The surface that the binder covered lay mostly along one helix of the target, the galactitol-specific IIB component of a phosphotransferase system from Propionispira. It offered a strip of leucine and isoleucine side chains edged by charged residues, with a glycine near the start of the helix and a tyrosine on a neighbouring loop. The binder was a helical miniprotein of 92 residues.

The target's sequence was: MAWKKVNGACICGCGMGSSLLLKILLESILEEKKISSNIECVDSGSVPNDLTLVVTSSAFEKEMNDRFEGKIPVIAIKDFYGKGELESKLRDIGVID

The starting design was: SNHLEKEIESLLKQIIRRLKYFSPKGERGILKFIAELLDKYPSPKIQIIALKILLKKIKAKVEEHKGSGKYLSSKEVIAKADAEIKKEVALQ

Backbone model:
């Protein structure tokens, strides 16, 4: 079952521009699937209370998993330069169909 | 989180929706170029200049080849944009 809404944080650590690009790519996928979203590029110090999803780089995967302790899904991606990996992982955890 | 960030997001959205005219490999190349560009020029004002130049080159190429059924050359667009960005940034 696809989600109805995503409150997401993009925390990639590889640069402000890369985080912003990741946000726009994520928004594009969710919009195409007609899923409501609020996506923020955040540093590690300021995280929304109603967060439902974290998207991060593979390099930050351990840190993000430790921080969120399995309480919300963490998607770690290696390829920031395409929709394929992000879309596949969103499907794997049931965010999109 | 201000008007500069909103402008950057708008430019990125305009670029990304036009990537459908490139092959999947070309789309990936342009996205990689954008990421490297944004990291190379951390100033938001410079980023806006660079993204406007890239968008201009993409728009021109799309208009030139609309309706052809062929993918656009990402390599040509990237090369021309990179050259113009370097020149323009040097004038700042």
């Amino acid at each position: 079952m696809a989600w109805k809404k995503v409150n997401g944080a993009c925390i990639c650590g590889c640069g402000m521009g890369s985080s912003l690009l990741l946000k726009i790519l994520l928004e594009s996928i969710l919009e195409e699937k007609k899923i409501s979203s609020n996506i923020e590029c955040v540093d590690s110090g300021s995280v929304p209370n109603d967060l439902t999803l974290v998207v991060t780089s593979s390099a930050f995967e351990k840190e993000m998993n430790d921080r969120f302790e399995g309480k919300i899904p963490v998607i770690a991606i290696k390829d920031f330069y395409g929709k394929g990996e992000l879309e596949s992982k969103l499907r794997d955890i049931g965010v999109i169909d | 989180s201000n008007h500069l960030e909103k402008e950057i997001e708008s430019l990125l959205k305009q670029i990304i929706r036009r990537l459908k005219y490139f092959s999947p490999k070309g789309e990936r190349g342009i996205l990689k170029f954008i990421a490297e560009l944004l990291d190379k020029y951390p100033s938001p004002k410079i980023q806006i200049i660079a993204l406007k130049i890239l968008l201009k080159k993409i728009k021109a190429k799309v208009e030139e080849h609309k309706g052809s059924g062929k993918y656009l050359s990402s390599k040509e667009v990237i090369a021309k944009a990179d050259a113009e960005i370097k020149k323009e940034v040097a004038l700042q």

However plausible, the structures and binding effects described here were all computed, never measured.

At the outset, the binder's first helix laid Ile8, Glu9, Leu12 and Ile16 along the target's Leu20 and Ile24. Its second helix set Leu31 among the target's Leu21, Leu25 and Tyr81, and reached the target's Ser18 with a hydrogen bond from Asp39. Every swap was made in the binder, and each variant was compared with the best design up to that point, which I'll call the reference.

The first variant, Leu12 to Gln, Arg28 to Glu and Lys32 to Ile, appeared highly detrimental to predicted binding. No reliable model of the complex emerged, so we had only the old contacts to go on. Leu12 had rested on the target's Leu20 and Ile24, Arg28 had formed a salt bridge with its Asp79, and Lys32 had lain against its Tyr81. A polar group on the hydrophobic strip and an acid facing another acid were both plausible culprits.

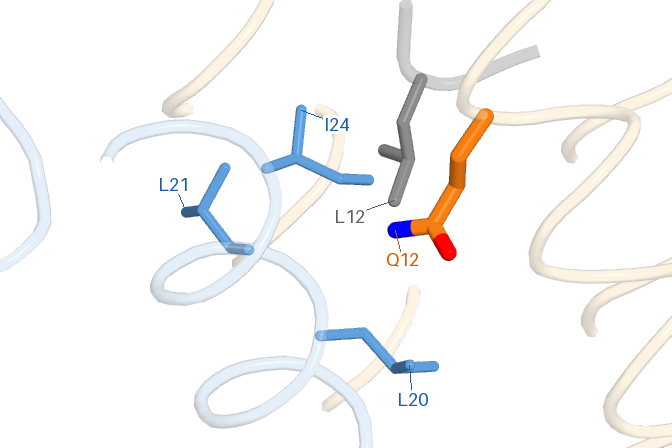
Leu12 to Gln, with the old side chain in gray, the new one in orange, and the target's Leu20, Leu21 and Ile24 in blue. These views use one predicted model apiece and draw its polar contacts as dashes; some don't hold up in repeat predictions, and the text doesn't count them.

As far as modelled binding went, Glu9 to Phe, Ile34 to Met and Leu38 to Met were severely detrimental. Again the binder could not be placed with confidence. Phenylalanine could not replace the salt bridge from Glu9 to the target's Lys23, and the flexible methionines may have fitted less snugly against the target's Leu21 and Gly17.

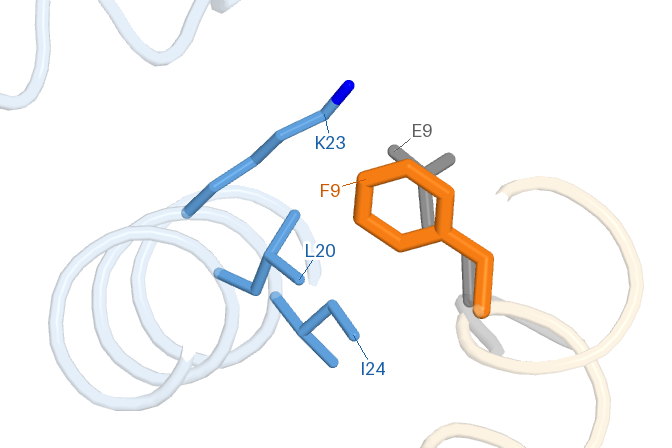
Glu9 to Phe, beside the target's Leu20, Lys23 and Ile24.

For binding to the target, Glu5 to Gln was predicted to be beneficial, and this variant became the reference. Both side chains only grazed the target's Leu20, so the contacts did not explain the gain. The swap removed a negative charge at the rim of the interface while keeping nearly the same shape.

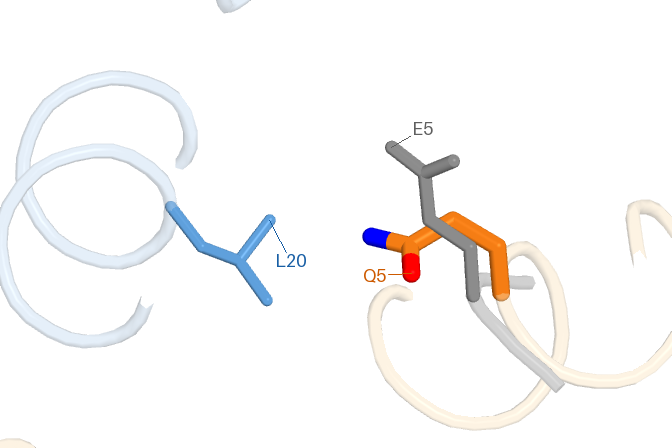
Glu5 to Gln, near the target's Leu20.

Under the Asp39 to Trp variant, interaction with the target was expected to be strongly disfavoured. In the reference, Asp39 accepted a hydrogen bond from the backbone of the target's Gly17. Tryptophan found no lasting contact, and the binder's Leu31 came away from the target's Leu21. Backbone NH groups lie exposed at the start of a helix, which probably made this a site for a small acceptor.

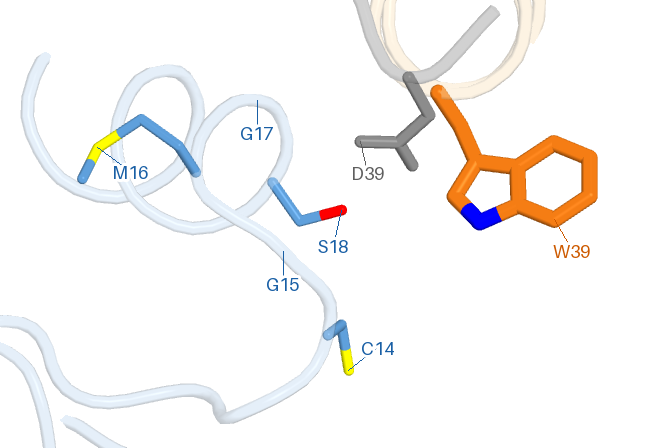
Asp39 to Trp, with the target's stretch from Cys14 to Ser18.

Ile16 to Val, Gly29 to Ala and Leu31 to Phe together appeared detrimental to computed binding. Valine still met the target's Ile24, and position 29 stayed out of contact. Phe31 kept leucine's partners and added the target's Gly82. Nearby, the binder's Ile34 settled onto the target's Leu21, but Ala35 lost the target's Tyr81, suggesting that the larger ring had nudged the second helix.

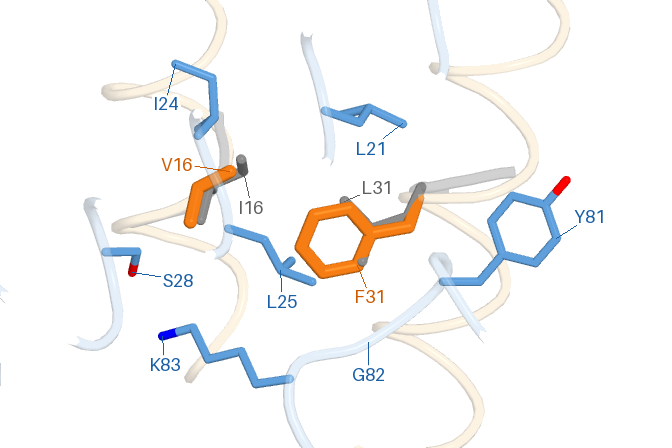
Leu31 to Phe and Ile16 to Val, among the target's Leu21, Ile24, Leu25, Tyr81 and Gly82.

Where predicted binding was concerned, Leu12 to His, Ile16 to Gln and Lys32 to Leu were very damaging. The binder's position became uncertain. Leu12 and Ile16 had both covered the target's Ile24, and polar replacements were probably poor partners for it, although their effect could not be separated from that of the swap beside the target's Tyr81.

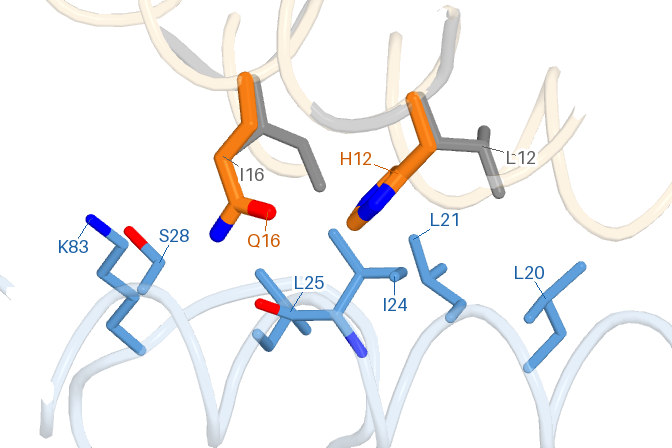
Ile16 to Gln and Leu12 to His, overlaid on the reference pose by the target's Leu20, Leu21, Ile24 and Leu25.

For modelled binding to the target, Ile8 to Phe, Lys13 to His and Lys32 to Phe were very harmful. Phe8 made fuller contact with the target's Leu20, and Phe32 stayed on its Tyr81. However, the salt bridge that Lys13 had made with the target's Glu27 became a hydrogen bond, and Asp39 let go of the target's Gly17 backbone. The extra aromatic surface apparently did not make up for those polar contacts.

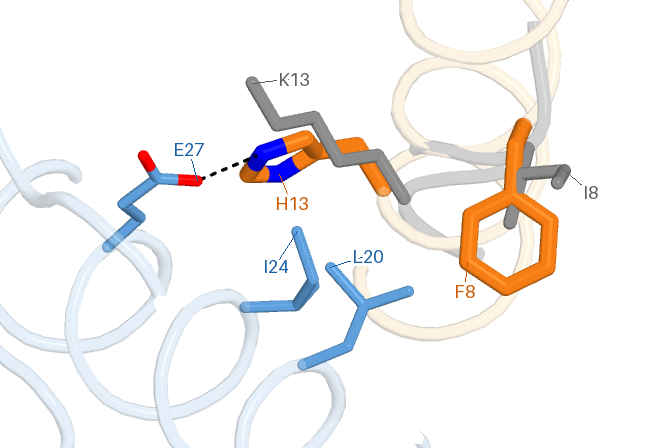
Lys13 to His and Ile8 to Phe, with the target's Leu20, Ile24 and Glu27.

With Glu9 to Gln, Leu31 to Ala and Leu38 to Asn, the interaction was predicted to be heavily disfavoured. There was no trustworthy complex to inspect. The variant gave up the charge facing the target's Lys23, most of the side chain lying among its Leu21, Leu25 and Tyr81, and the hydrophobic cover over its Gly17. Any of these could have mattered.

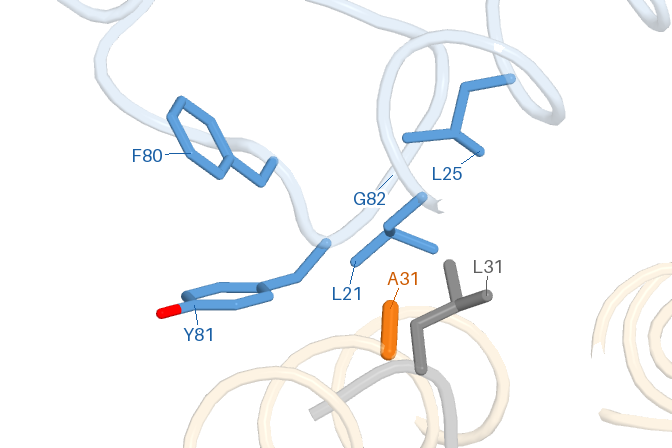
Leu31 to Ala, among the target's Leu21, Leu25 and Tyr81.

Lys13 to Glu, Leu38 to Ile and Asp39 to Asn appeared detrimental to binding in the predictions. Ile38 still lay on the target's Gly17, and Asn39 preserved the backbone hydrogen bond, though without a charge. The clearest change was at binder position 13, which lost the target's Ile24 and Glu27 and now put an acid near its Glu31. That charge reversal was the likeliest cause.

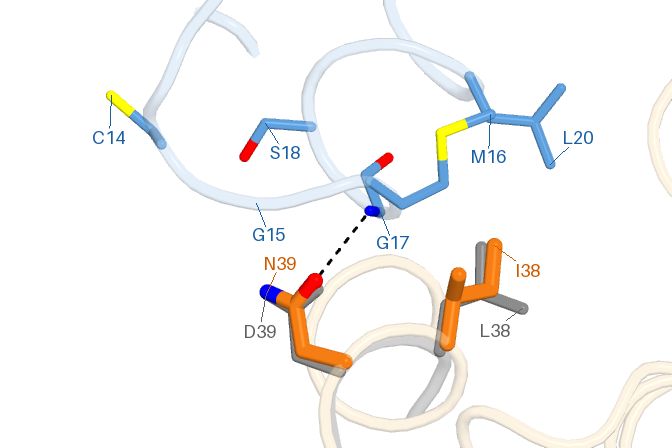
Asp39 to Asn and Leu38 to Ile, near the target's Met16, Gly17 and Ser18.

As far as computed binding went, Ile8 to Val, Lys13 to Ile and Arg28 to Met were sharply detrimental. The model gave no dependable arrangement of the two proteins. Ile8 had only brushed the target's Leu20, so suspicion fell more on the other swaps, which removed the positive charges paired with the target's Glu27 and Asp79.

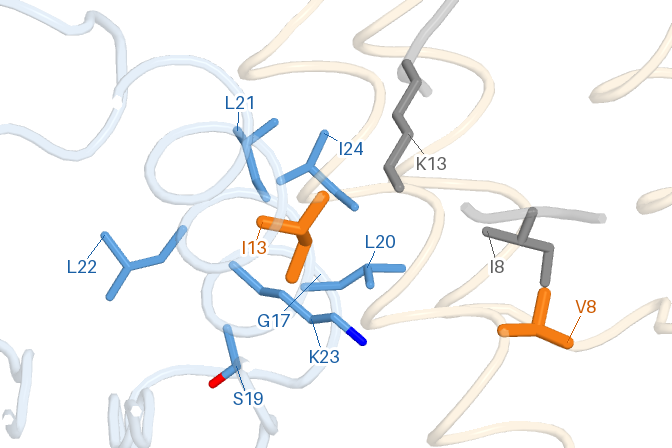
Lys13 to Ile and Ile8 to Val, overlaid on the reference pose by the target's Leu20, Lys23 and Ile24.

For binding to the target, Glu9 to Val, Lys13 to Tyr and Lys32 to Arg were predicted to do great harm. Val9 kept the target's Ile24 but lost its Leu20 and the salt bridge to its Lys23. Tyr13 offered the target's Glu27 a hydrogen bond in place of a charge pair, while Arg32 lay on the target's Tyr81 as lysine had. The first helix seemed to depend on its salt bridges as well as its packing.

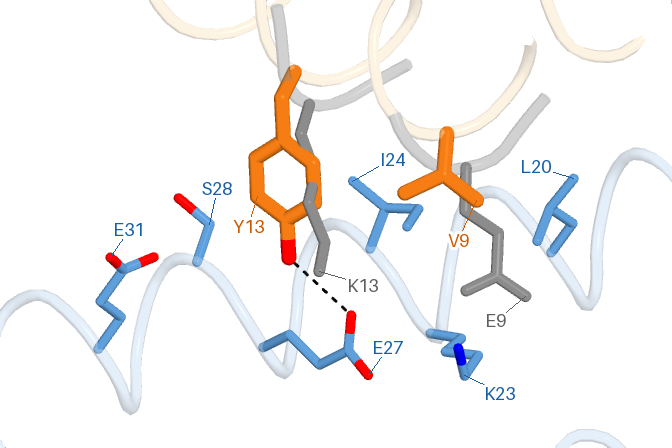
Lys13 to Tyr and Glu9 to Val, facing the target's Leu20, Lys23, Ile24 and Glu27.

Under the variant combining Glu9 to Ile, Lys13 to Tyr and Ala35 to Ile, the modelled interaction was strongly disfavoured. No convincing bound position was found. The same charges were gone from the first helix, and a branched side chain may also have crowded the target's Tyr81 where alanine had fitted.

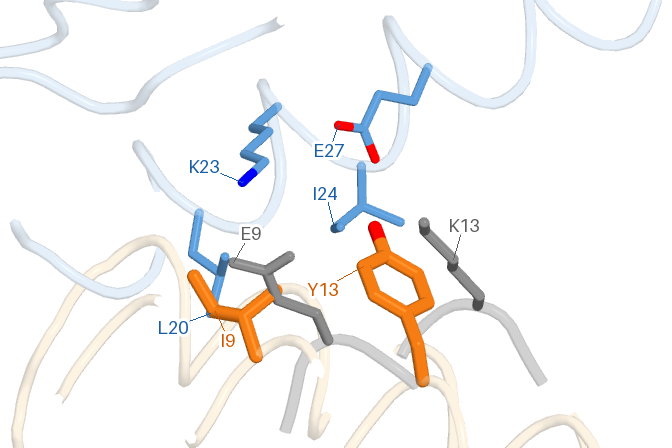
Glu9 to Ile and Lys13 to Tyr, overlaid on the reference pose by the target's Leu20, Lys23, Ile24 and Glu27.

Leu31 to Val, Ala35 to Gly and Asp39 to Glu appeared detrimental to predicted binding. Val31 no longer reached the target's Leu21, Gly35 scarcely met the target, and Glu39 lost the backbone hydrogen bond. Elsewhere, Ile8 and Leu12 gained packing and the binder's own Glu27 paired with the target's Lys83, while Lys13 parted from the target's Glu27. The binder may have shifted as its second helix loosened.

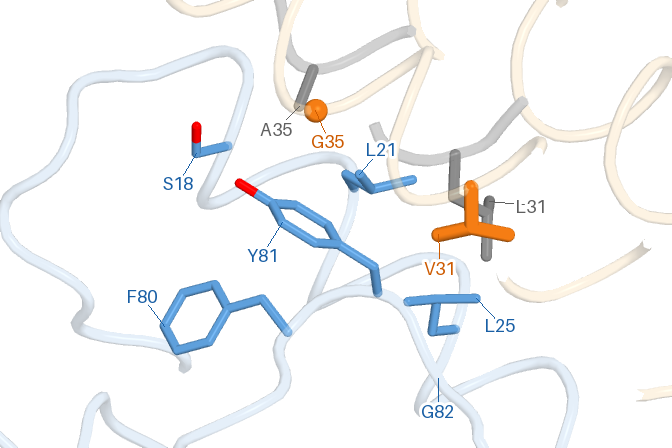
Leu31 to Val and Ala35 to Gly, with the target's Leu21, Leu25 and Tyr81.

As far as expected binding went, Lys13 to Arg was neutral, and the reference stayed as it was. Arginine kept both the packing on the target's Ile24 and the salt bridge to its Glu27, although it also came near the like charge of the target's Lys23. Either long, positive side chain seemed to serve.

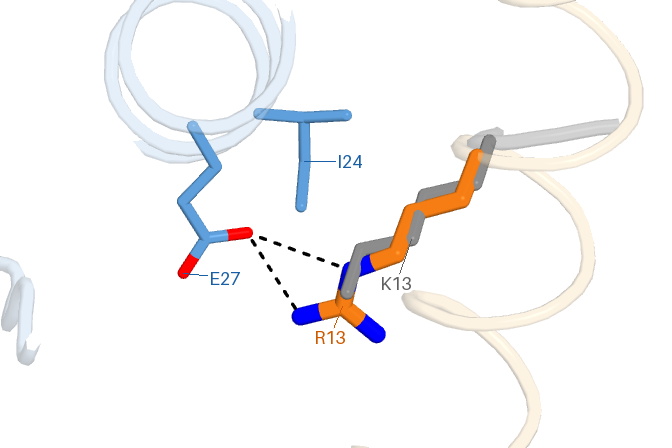
Lys13 to Arg, beside the target's Ile24 and Glu27.

For computed binding to the target, His3 to Tyr, Lys13 to Arg and Ile16 to Val were beneficial, and all three passed into the new reference. Position 3 made no steady contact before or after, Arg13 behaved as it had alone, and Val16 stayed on the target's Ile24. The contacts offered no clear reason for the improvement, so the credit belonged to the combination.

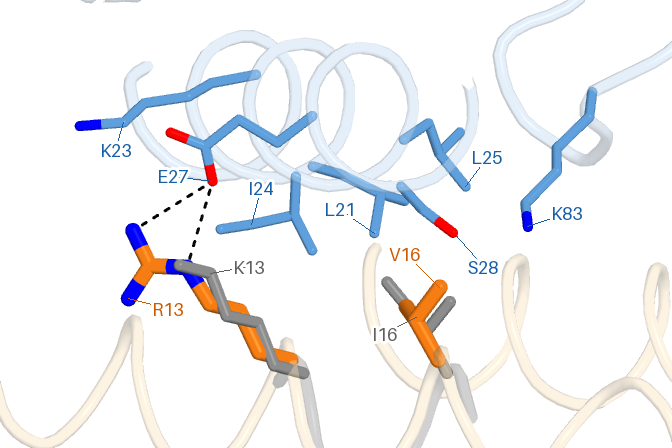
Ile16 to Val and Lys13 to Arg, along the target's Lys23, Ile24, Leu25 and Glu27.

With Leu31 to Phe, Lys45 to Arg and Lys86 to Glu, interaction with the target was predicted to be greatly disfavoured. Once more Phe31 extended to the target's Gly82, and once more the binder's Ala35 lost the target's Tyr81, which hinted at crowding. The other swaps sat in the third and fourth helices without steady target contacts, though indirect effects remained possible.

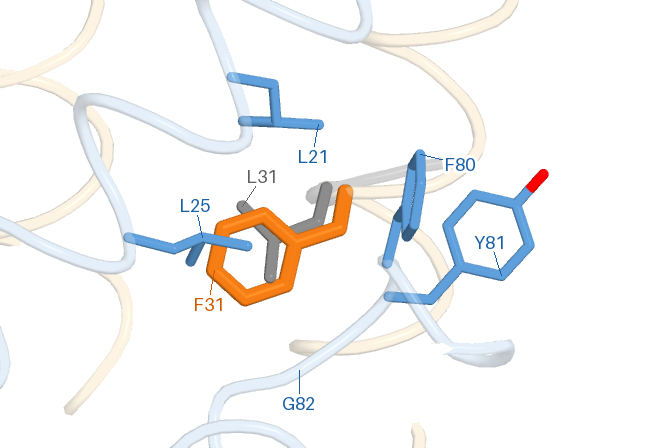
Leu31 to Phe, among the target's Leu21, Leu25, Tyr81 and Gly82.

Arg28 to Trp appeared detrimental to modelled binding. Tryptophan still lay against the target's Tyr81, but the salt bridge to its Asp79 became a hydrogen bond. The binder's Gln5 and Leu12 even gained packing, on the target's Leu20 and Leu21 respectively. Because this swap came alone, it gave the most direct evidence that a positive charge was useful here.

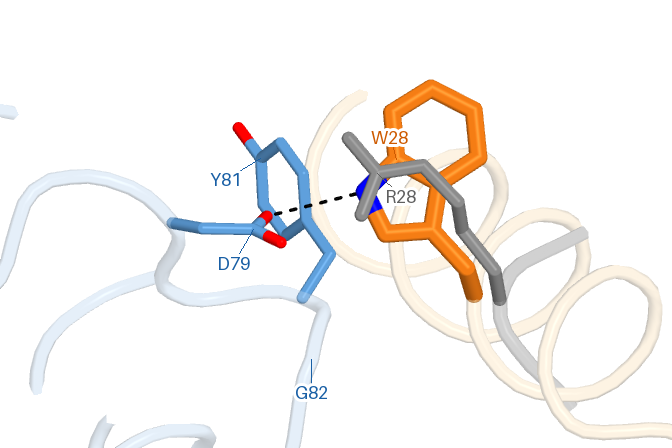
Arg28 to Trp, beside the target's Asp79, Tyr81 and Gly82.

As far as predicted binding went, Leu19 to Ala, Leu31 to Phe and Ile34 to Ala were beneficial, and the variant became the reference. Neither alanine held a contact with the target, and the binder's Arg17 lost a salt bridge to the target's Glu31. This time Phe31 sat on the target's Leu21, Leu25 and Tyr81 without extending to Gly82, and the binder's Ala35 stayed against that tyrosine. Trimming the other side chains may have made room for the ring, although no variant tested either alanine alone.

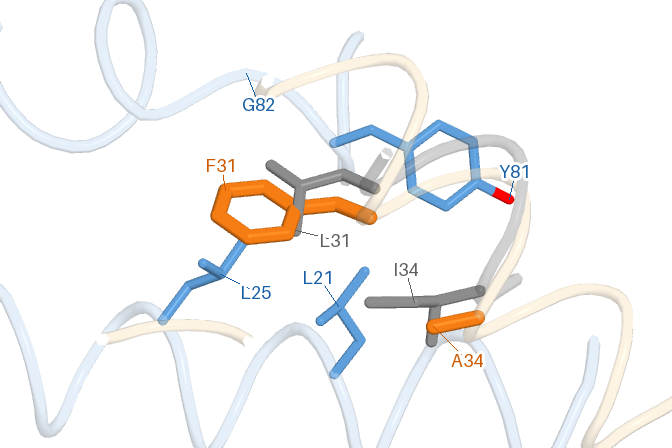
Leu31 to Phe and Ile34 to Ala, with the target's Leu21, Leu25, Tyr81 and Gly82.

That variant was the best overall, and it was predicted to be far better than the starting design. It carried Glu5 to Gln, then His3 to Tyr, Lys13 to Arg and Ile16 to Val, and then Leu19 to Ala, Leu31 to Phe and Ile34 to Ala.

Its sequence was: SNYLQKEIESLLRQIVRRAKYFSPKGERGIFKFAAELLDKYPSPKIQIIALKILLKKIKAKVEEHKGSGKYLSSKEVIAKADAEIKKEVALQ

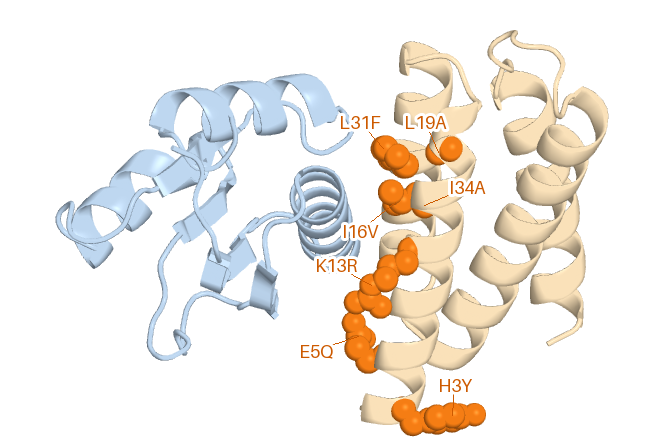
The whole final complex, with the target in pale blue, the binder in pale orange and the side chains that differ from the start as orange spheres.

So what did this target want from a binder? The predictions favoured a hydrophobic centre, with the binder's Leu12 and a valine or isoleucine at 16 covering the target's Ile24, and a substantial nonpolar side chain at 31 among the target's Leu21, Leu25 and Tyr81. Leucine served there, while phenylalanine came out ahead only alongside alanines at 19 and 34. The best design also kept the binder's Lys32 and small Ala35 against the target's tyrosine, and Leu38 over the target's Gly17, though these were never varied alone.

Around that centre, the predictions favoured matched charges: the binder's Glu9 opposite the target's Lys23, lysine or arginine at 13 opposite the target's Glu27, and Arg28 opposite the target's Asp79. The final model also paired the binder's Lys20 with the target's Glu32, and its short Asp39 bonded to the backbone of the target's Met16 and Gly17. What the predictions argued against was putting polar groups on the hydrophobic strip, shrinking position 31, lengthening position 39, and neutralising or reversing the charges at 9, 13 and 28, even in exchange for more packing.